Side-chain replacements in a minibinder against PtsN

The target was the PTS IIA-like nitrogen-regulatory protein PtsN from Rhodobacterales.

Target sequence: MILKPEAVRVLSAASSKKRLFHELGGIAELAYGVKQSLAVDALQERESLGPTGVGNGVALPHARLEGLDQVVGALVLLEKPIDFDAVDRQPVDLAFALFAPSDAGVEHLKALALVSRTLRNPAICAKLRANTDPATLYTIVTETQAVQAA

Starting binder sequence: DDEDRDRDRIEEAIERLERFDEAFDDLDEEEIEKFLEPLMEEVKREFEEEDEDGEDEDVRIIFRIFYIIVELYFNAFFGDEDFRAYWWRKR

Modelled complex:
């Protein structure tokens, strides 16, 4: 899984699930060169199968896209939590999106397991929520994943 | 006590999902299916038990977390198939 620094954002204006997916598609286009509208459509199609809100303010949107040769990620902290139909009915303020090549099911699953493990840790979420600097968020996630990957 | 055992069982299943990538260096499609199939059976069992009267709210929340995580893994690996449609086909 690849996470570029420019794929880590703090957003103040995303006020709904639909708007968040639009922002995630824009991040995917900026950082990884995929078409925004295709990323948005893929996220919405996956979400229509069931909510990706996993509780405690965390969502794991994910989709398969053409034009990728690796699994790539985007991390968003929302300054204002949004309704996401999460399993515990809590609004979401942390989203980690994954975009995968269509033929990379194994690598997609490995990345999802790592991100889920990371963001189910309350201490990690507290560190992320305490910081509004995207570079700091990037460092927290990348250092944590390296330790947990050991 | 039955609720405590159910909670512990579900939490252990979540921990198995969280450690999925530690269990395998090179995963192929067959090994992933063998890993997911017992979890799918656990989801079916817990889904049937969730309909019982008197079930603890904490157990319901933890089961929903487990169900969503299994669904996320299913969709990440198998693509766009609806988890519920897959579950019914395997009956």
């Amino acid at each position: 899984m690849i996470l570029k620094p420019e794929a880590v954002r703090v957003l103040s204006a995303a006020s709904s699930k639909k708007r968040l997916f639009h922002e995630l598609g824009g991040i995917a286009e900026l950082a990884y060169g995929v078409k925004q509208s295709l990323a948005v459509d893929a996220l919405q199609e996956r979400e229509s199968l069931g909510p990706t809100g996993v509780g405690n303010g965390v969502a794991l949107p994910h989709a398969r896209l053409e034009g990728l040769d690796q699994v790539v990620g985007a991390l968003v902290l929302l300054e204002k939590p949004i309704d996401f139909d999460a399993v515990d009915r809590q609004p979401v303020d942390l989203a980690f999106a994954l975009f995968a090549p269509s033929d990379a099911g194994v690598e997609h699953l490995k990345a999802l397991a790592l991100v889920s493990r990371t963001l189910r840790n309350p201490a990690i979420c507290a560190k992320l929520r305490a910081n509004t600097d995207p570079a700091t968020l990037y460092t927290i996630v990348t250092e944590t994943q390296a330790v947990q990957a050991a | 006590d039955d609720e405590d055992r159910d909670r512990d069982r579900i939490e252990e299943a979540i921990e198995r999902l969280e450690r999925f990538d530690e269990a395998f260096d090179d995963l192929d499609e067959e090994e992933i299916e063998k890993f997911l199939e017992p979890l799918m059976e656990e989801v079916k069992r817990e889904f049937e038990e969730e309909d019982e009267d008197g079930e603890d709210e904490d157990v319901r929340i933890i089961f929903r977390i487990f169900y969503i995580i299994v669904e996320l893994y299913f969709n990440a690996f198998f693509g766009d198939e609806d988890f519920r449609a897959y579950w019914w086909r395997k009956r």

All structures and outcomes here were predicted rather than measured, and real binding may differ.

Trial 1 introduced L72G into helix 3 of the binder, and the predicted verdict for binding was impairment. Neither design could be placed reliably on the target, so no contact explained the result. Glycine lacks leucine's hydrophobic side chain and tends to destabilize helices, either of which may have mattered. The starting design remained the current lead.

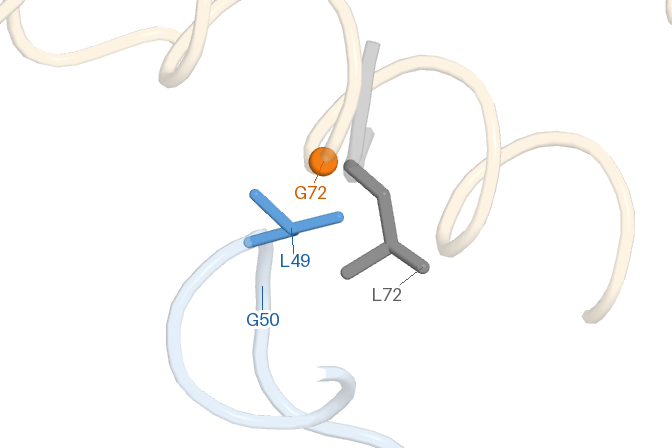
L72G near target L49 and G50, with the old side chain gray, the new one orange and target residues blue. In every panel, a dashed line is a polar contact in that particular model; the discussion ignores those that don't recur across predictions.

Trial 2 tested Y73D, also in helix 3, and gave a poorer predicted binder. Again there was no dependable model of the complex to interpret. Exchanging a large aromatic ring for a short, charged group may have removed useful nonpolar surface. The replacement was dropped.

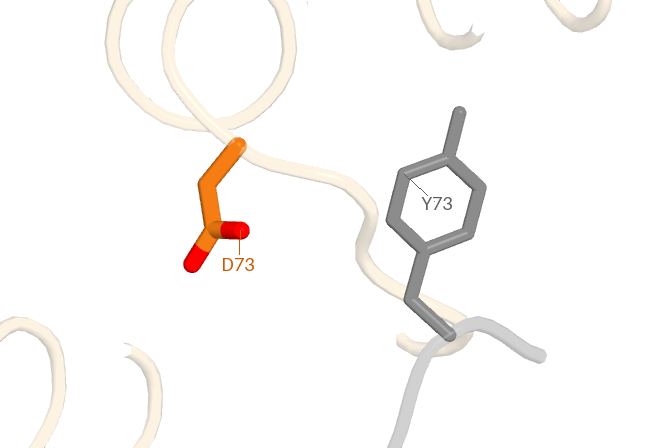
Y73D, with no target residue close enough to be drawn.

In trial 3, the D80N variant gained predicted affinity. The binder now took up a credible position, with N80 in helix 4 resting against target R46 and L49. Asparagine is about the size of aspartate but neutral, and it may have been easier to shield from water beside a leucine, even with an arginine nearby. This variant became the current lead.

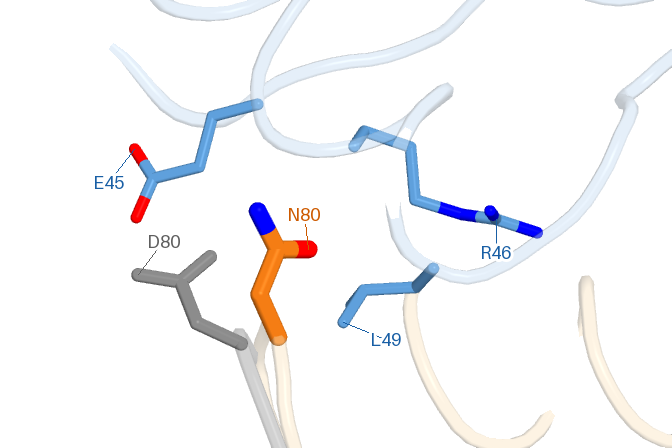
D80N with target E45, R46 and L49.

Trial 4 made the replacement W88F in helix 4, and the computed consequence was strengthened binding. Neither ring kept a consistent contact with the target. Elsewhere, however, binder N75 gained a hydrogen bond to target R46, and binder R84 met target L49. The benefit was probably indirect, with the smaller ring perhaps letting the nearby helices settle differently. W88F was carried forward.

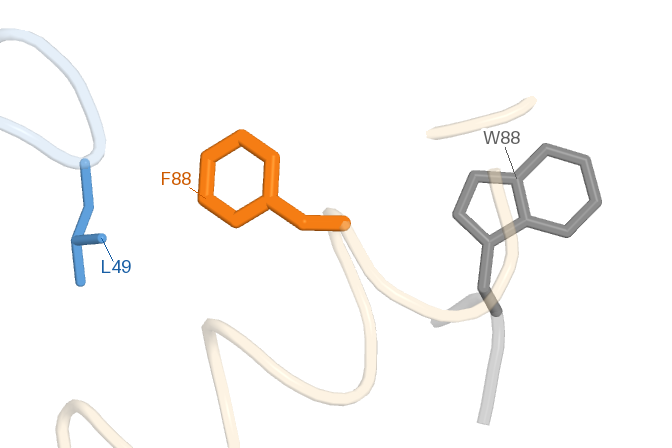
W88F with target L49, the old binder overlaid on the new pose.

When introduced together in trial 5, E18W, F77V and N80D greatly impaired predicted binding. The complex was no longer well defined. In the current lead, E18 in helix 1 had formed a salt bridge with target R120 and a backbone hydrogen bond with target R117. Binder F77 had covered target G105, V106 and L109, and binder N80 had touched target L49. The replacements removed a paired charge, shrank a hydrophobic side chain and reversed the change from trial 3. Any of these could have contributed, and none was kept.

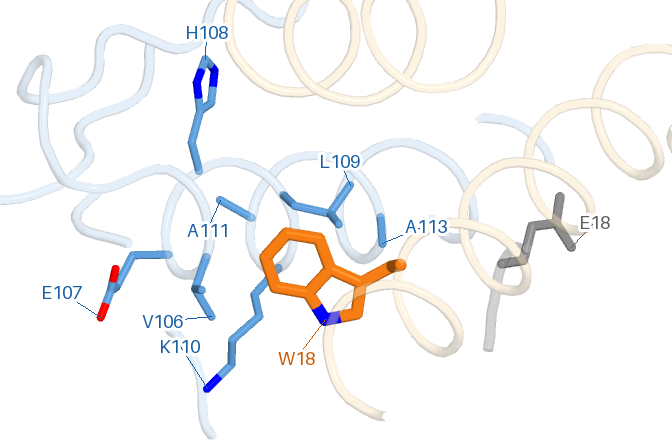
E18W overlaid on the earlier pose, with target residues including V106, L109, K110 and A113.

As a variant of the current lead, F20M with F78L in trial 6 was predicted to be a much weaker binder. It had no reliable position on the target. Previously, F20 in helix 1 had leaned on target L109, while F78 in helix 3 had only grazed target R64. Both replacements stayed hydrophobic, so ring shape may have mattered at one or both positions, at the interface or within the binder's fold. Both were discarded.

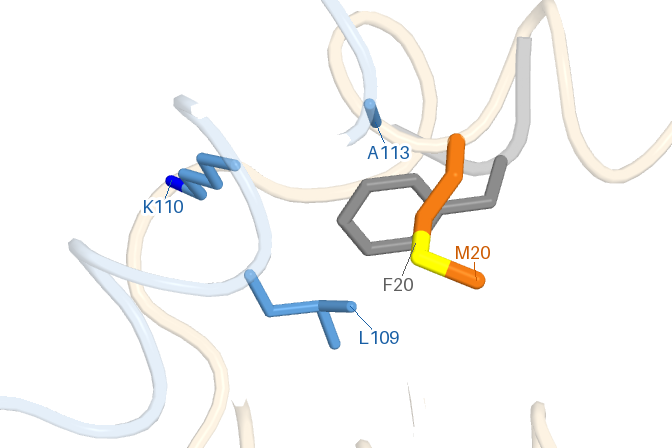
F20M with target L109, K110 and A113.

Trial 7 introduced E71H into helix 3, and the predicted verdict was severe impairment. Binder E71 had made only a glancing contact with target R46, yet the variant could not be placed with confidence. So slight a contact did not explain so large a loss, although a negative charge near that arginine may have been useful. E71 was retained.

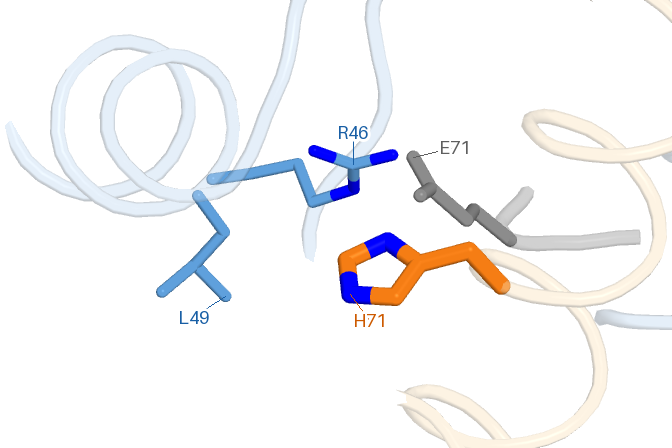
E71H with target R46 and L49.

Trial 8 tested F77L in helix 3 and gave a poorer predicted binder. Leucine preserved the backbone hydrogen bond to target R64 and the contacts with target V106 and L109, but no longer reached G105. Binder D21 and F24 picked up contacts, while binder F20 left target L109, and the hydrogen bonds from binder N75 to target R46 and from the binder A76 backbone to target H108 disappeared. The broader phenylalanine ring apparently filled this patch better and helped seat its neighbours. F77 stayed.

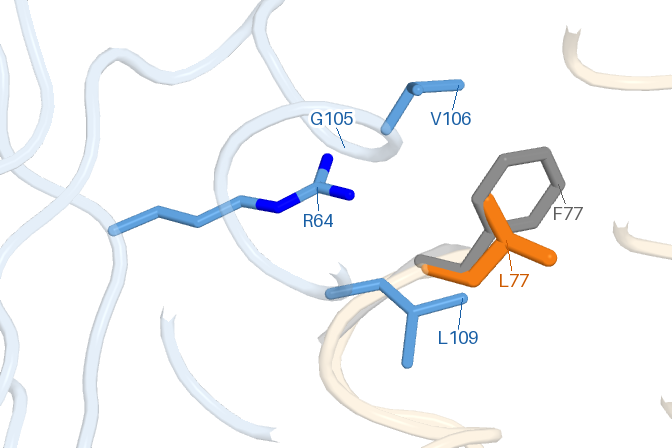
F77L with target R64, G105, V106 and L109.

In trial 9, the I68M variant lost a great deal of predicted affinity. I68 in helix 3 had nestled against V54 and V87, two valines in target loops, and with methionine no convincing complex emerged. Since both side chains are nonpolar, the site may have preferred isoleucine's compact, branched shape to a longer, more flexible chain. The current lead was unchanged.

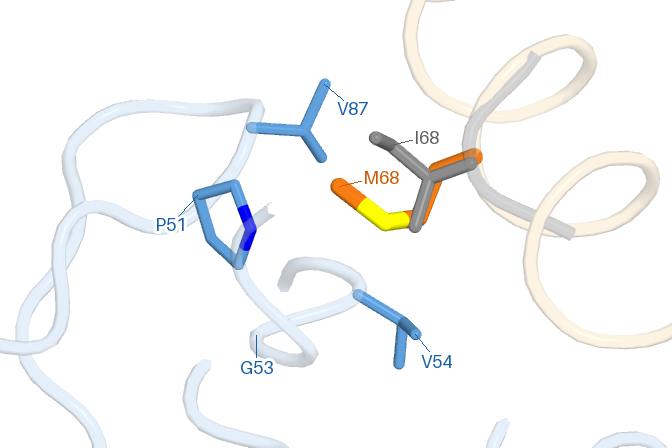
I68M with target P51, G53, V54 and V87.

Trial 10 combined F24L, D56S and R91N, and the expected consequence was stronger binding. In helix 1, F24 had lacked a stable target contact, whereas L24 lay against target L109 and K110. Binder loop positions 56 and 91 made no lasting contact before or after. Binder D21 took over from E18 in touching target R117 and forming the salt bridge with R120, and binder I61 reached target D88. The new leucine was a plausible source of the gain, but it was not tested alone. All three replacements entered the current lead.

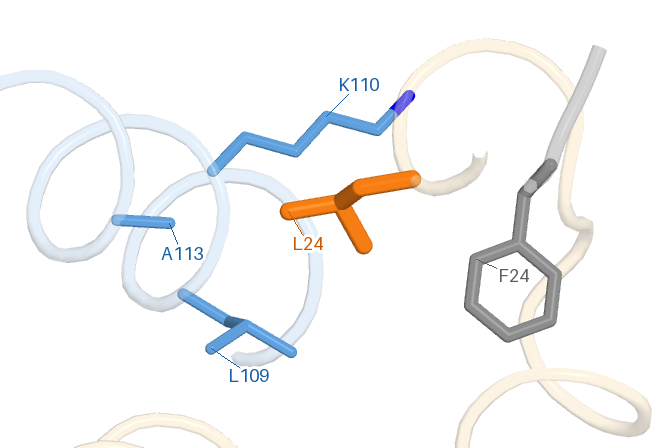
F24L with target L109, K110 and A113, the old binder overlaid on the new pose.

When introduced in trial 11, D25N and N75S improved modelled binding. Position 25 in helix 1 remained peripheral, still brushing target K110 but no longer A149. In helix 3, N75 had hydrogen-bonded to target R46, and S75 bonded to both R46 and H62. Binder I32 also gained contact with target L109, and binder F83 with target R46, though the binder A76 backbone lost a hydrogen bond to target R64. The small hydroxyl side chain may have fitted this polar site better, but its effect could not be separated from that of D25N. Both were carried forward.

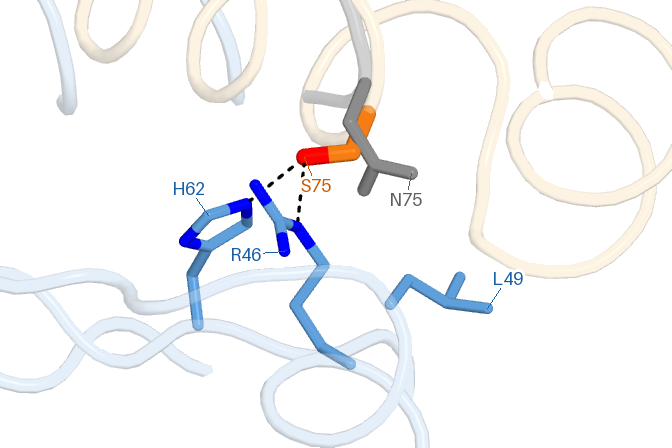
N75S with target R46, L49 and H62.

As a variant of the current lead, the combination of I65T, L72G and Y73F in trial 12 was a far weaker predicted binder. Its placement became uncertain. All three helix 3 residues had faced the target: I65 met V54 and V87, L72 sat among T52, V54, L60 and H62, and Y73 lay across L109, L112 and A113. Removing the leucine was a likely contributor, given trial 1, although the more polar threonine or the missing tyrosine hydroxyl could have added to the loss. The set was rejected.

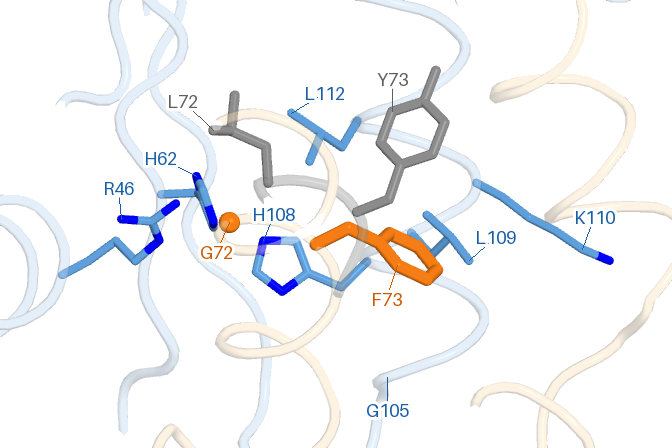
Y73F and L72G overlaid on the earlier pose, with target residues including R46, H62, H108, L109 and L112.

Trial 13 introduced I65T, R84A and W87A, and the verdict for predicted binding was essentially no change. Binder T65 only skimmed target V54 and V87, where isoleucine had fitted closely. In helix 4, A84 still touched target L49, position 87 remained without a regular contact, and F88 newly reached L49. Unless opposing effects cancelled, these positions were fairly tolerant, which suggested that I65T alone had not caused the loss in trial 12. The current lead stood.

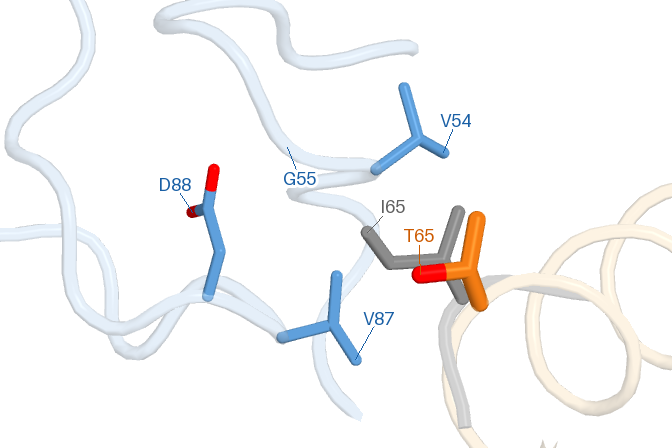
I65T with target V54, G55, V87 and D88.

Trial 14 tested E55K and gave a roughly equivalent predicted binder. This binder loop position had no persistent target contact with either side chain, which was probably why reversing its charge mattered so little. The replacement was not adopted.

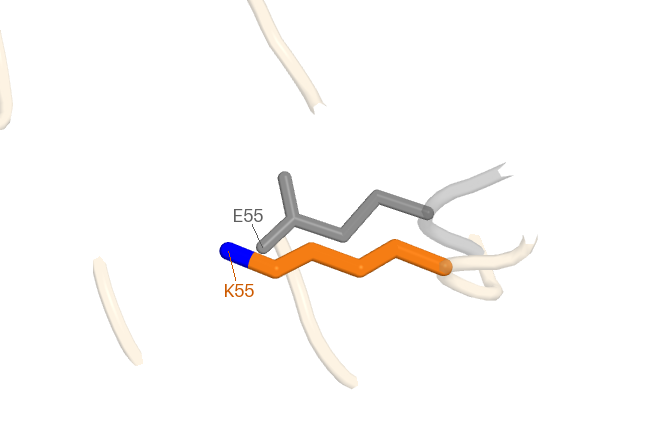
E55K, with no target residue near enough to appear.

In trial 15, the variant carrying Y73E, N80M and R84K suffered a large loss of predicted affinity. No trustworthy arrangement of the complex remained. Binder Y73 had covered the nonpolar target residues L109, L112 and A113, while binder N80 and R84 had adjoined target R46 and L49, respectively. A carboxylate would be poorly suited to the tyrosine's patch, in keeping with Y73D in trial 2, but the two helix 4 replacements may also have hurt. None was kept.

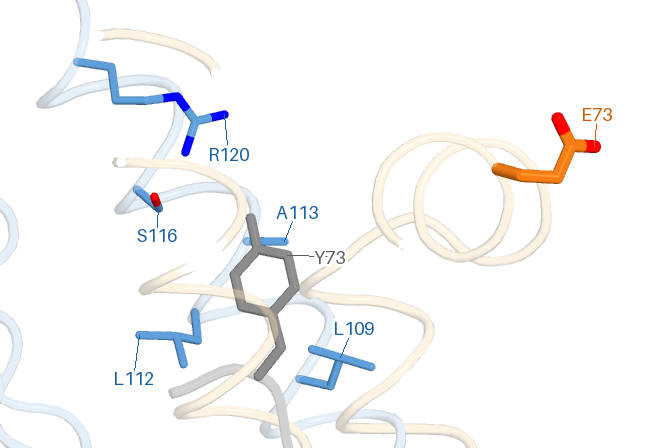
Y73E overlaid on the earlier pose, with target L109, L112, A113, S116 and R120.

Trial 16 combined L24V, I69D and G79T, and the computed consequence was greatly weakened binding. The variant found no clear position on the target. Binder L24 had contacted target L109 and K110, binder I69 in helix 3 had pressed against target V54, and binder loop residue G79 had just reached target R64. A shorter side chain at 24, a charge beside the target valine and lost glycine flexibility between helices 3 and 4 were all possible causes. The current lead was retained.

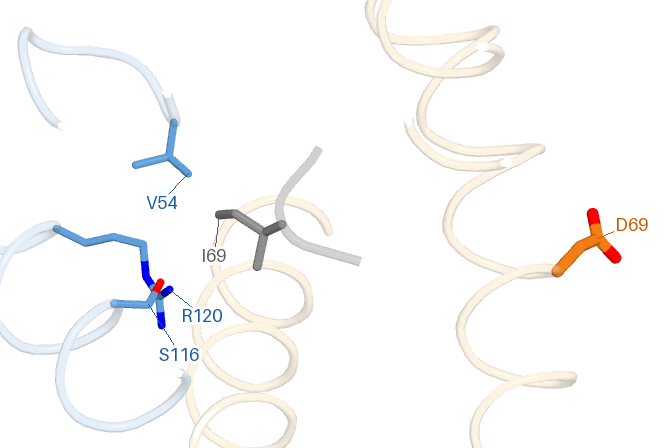
I69D overlaid on the earlier pose, with target V54, S116 and R120.

When introduced in trial 17, A76K sharply impaired predicted binding. A76 in helix 3 had been tucked against target H108 and L112, with a backbone hydrogen bond to H108. With lysine, the complex could not be modelled reliably. There was probably too little room for a long, charged side chain where the backbone came so close to the target. A76 was kept.

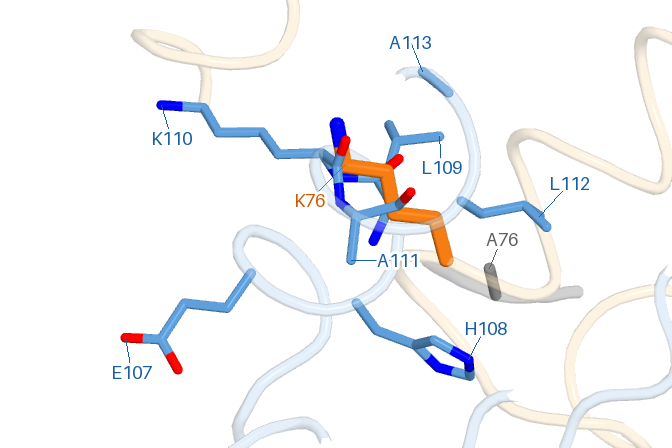
A76K overlaid on the earlier pose, with target residues including H108, L109 and L112.

The best design overall came from trial 11 and carried F24L, D25N, D56S, N75S, D80N, W88F and R91N. It was predicted to bind far better than the starting design, with a confidently modelled interface.

Final binder sequence: DDEDRDRDRIEEAIERLERFDEALNDLDEEEIEKFLEPLMEEVKREFEEEDEDGESEDVRIIFRIFYIIVELYFSAFFGNEDFRAYWFRKN

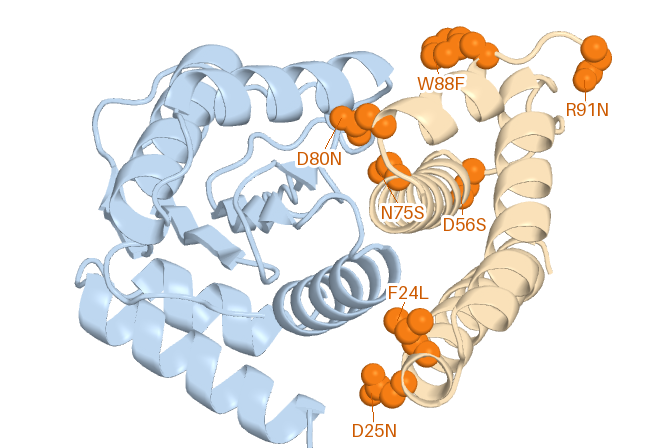
The whole final complex, with the target pale blue, the binder pale orange and side chains that differ from the start as orange spheres.

Taken together, the predictions favored a binder whose helix 3 presented a closely fitting hydrophobic face. Branched aliphatic residues at binder positions 65, 68 and 69 covered the target patch formed by V54 and V87, and binder L72 sat among target T52, V54, L60 and H62. Aromatic residues at binder positions 73 and 77 covered the target helix from G105 to A113, with a small alanine at 76 against target H108 and L112.

Around that face, the predictions favored neutral asparagine over aspartate at binder position 80, glutamate over histidine at 71 and, probably indirectly, phenylalanine over tryptophan at 88. The best design also had a serine at 75 bonding to target R46 and H62, a leucine at 24 against target L109 and K110, and an aspartate at 21 paired with target R120, although their separate contributions were not established.

The predictions argued against glycine at binder position 72, an acidic residue at 73 and lysine at 76. Even the conservative I68M and F77L were unfavorable, so shape appeared to matter as well as hydrophobicity. There seemed to be more freedom at binder loop position 55 and, when changed together, at positions 65, 84 and 87.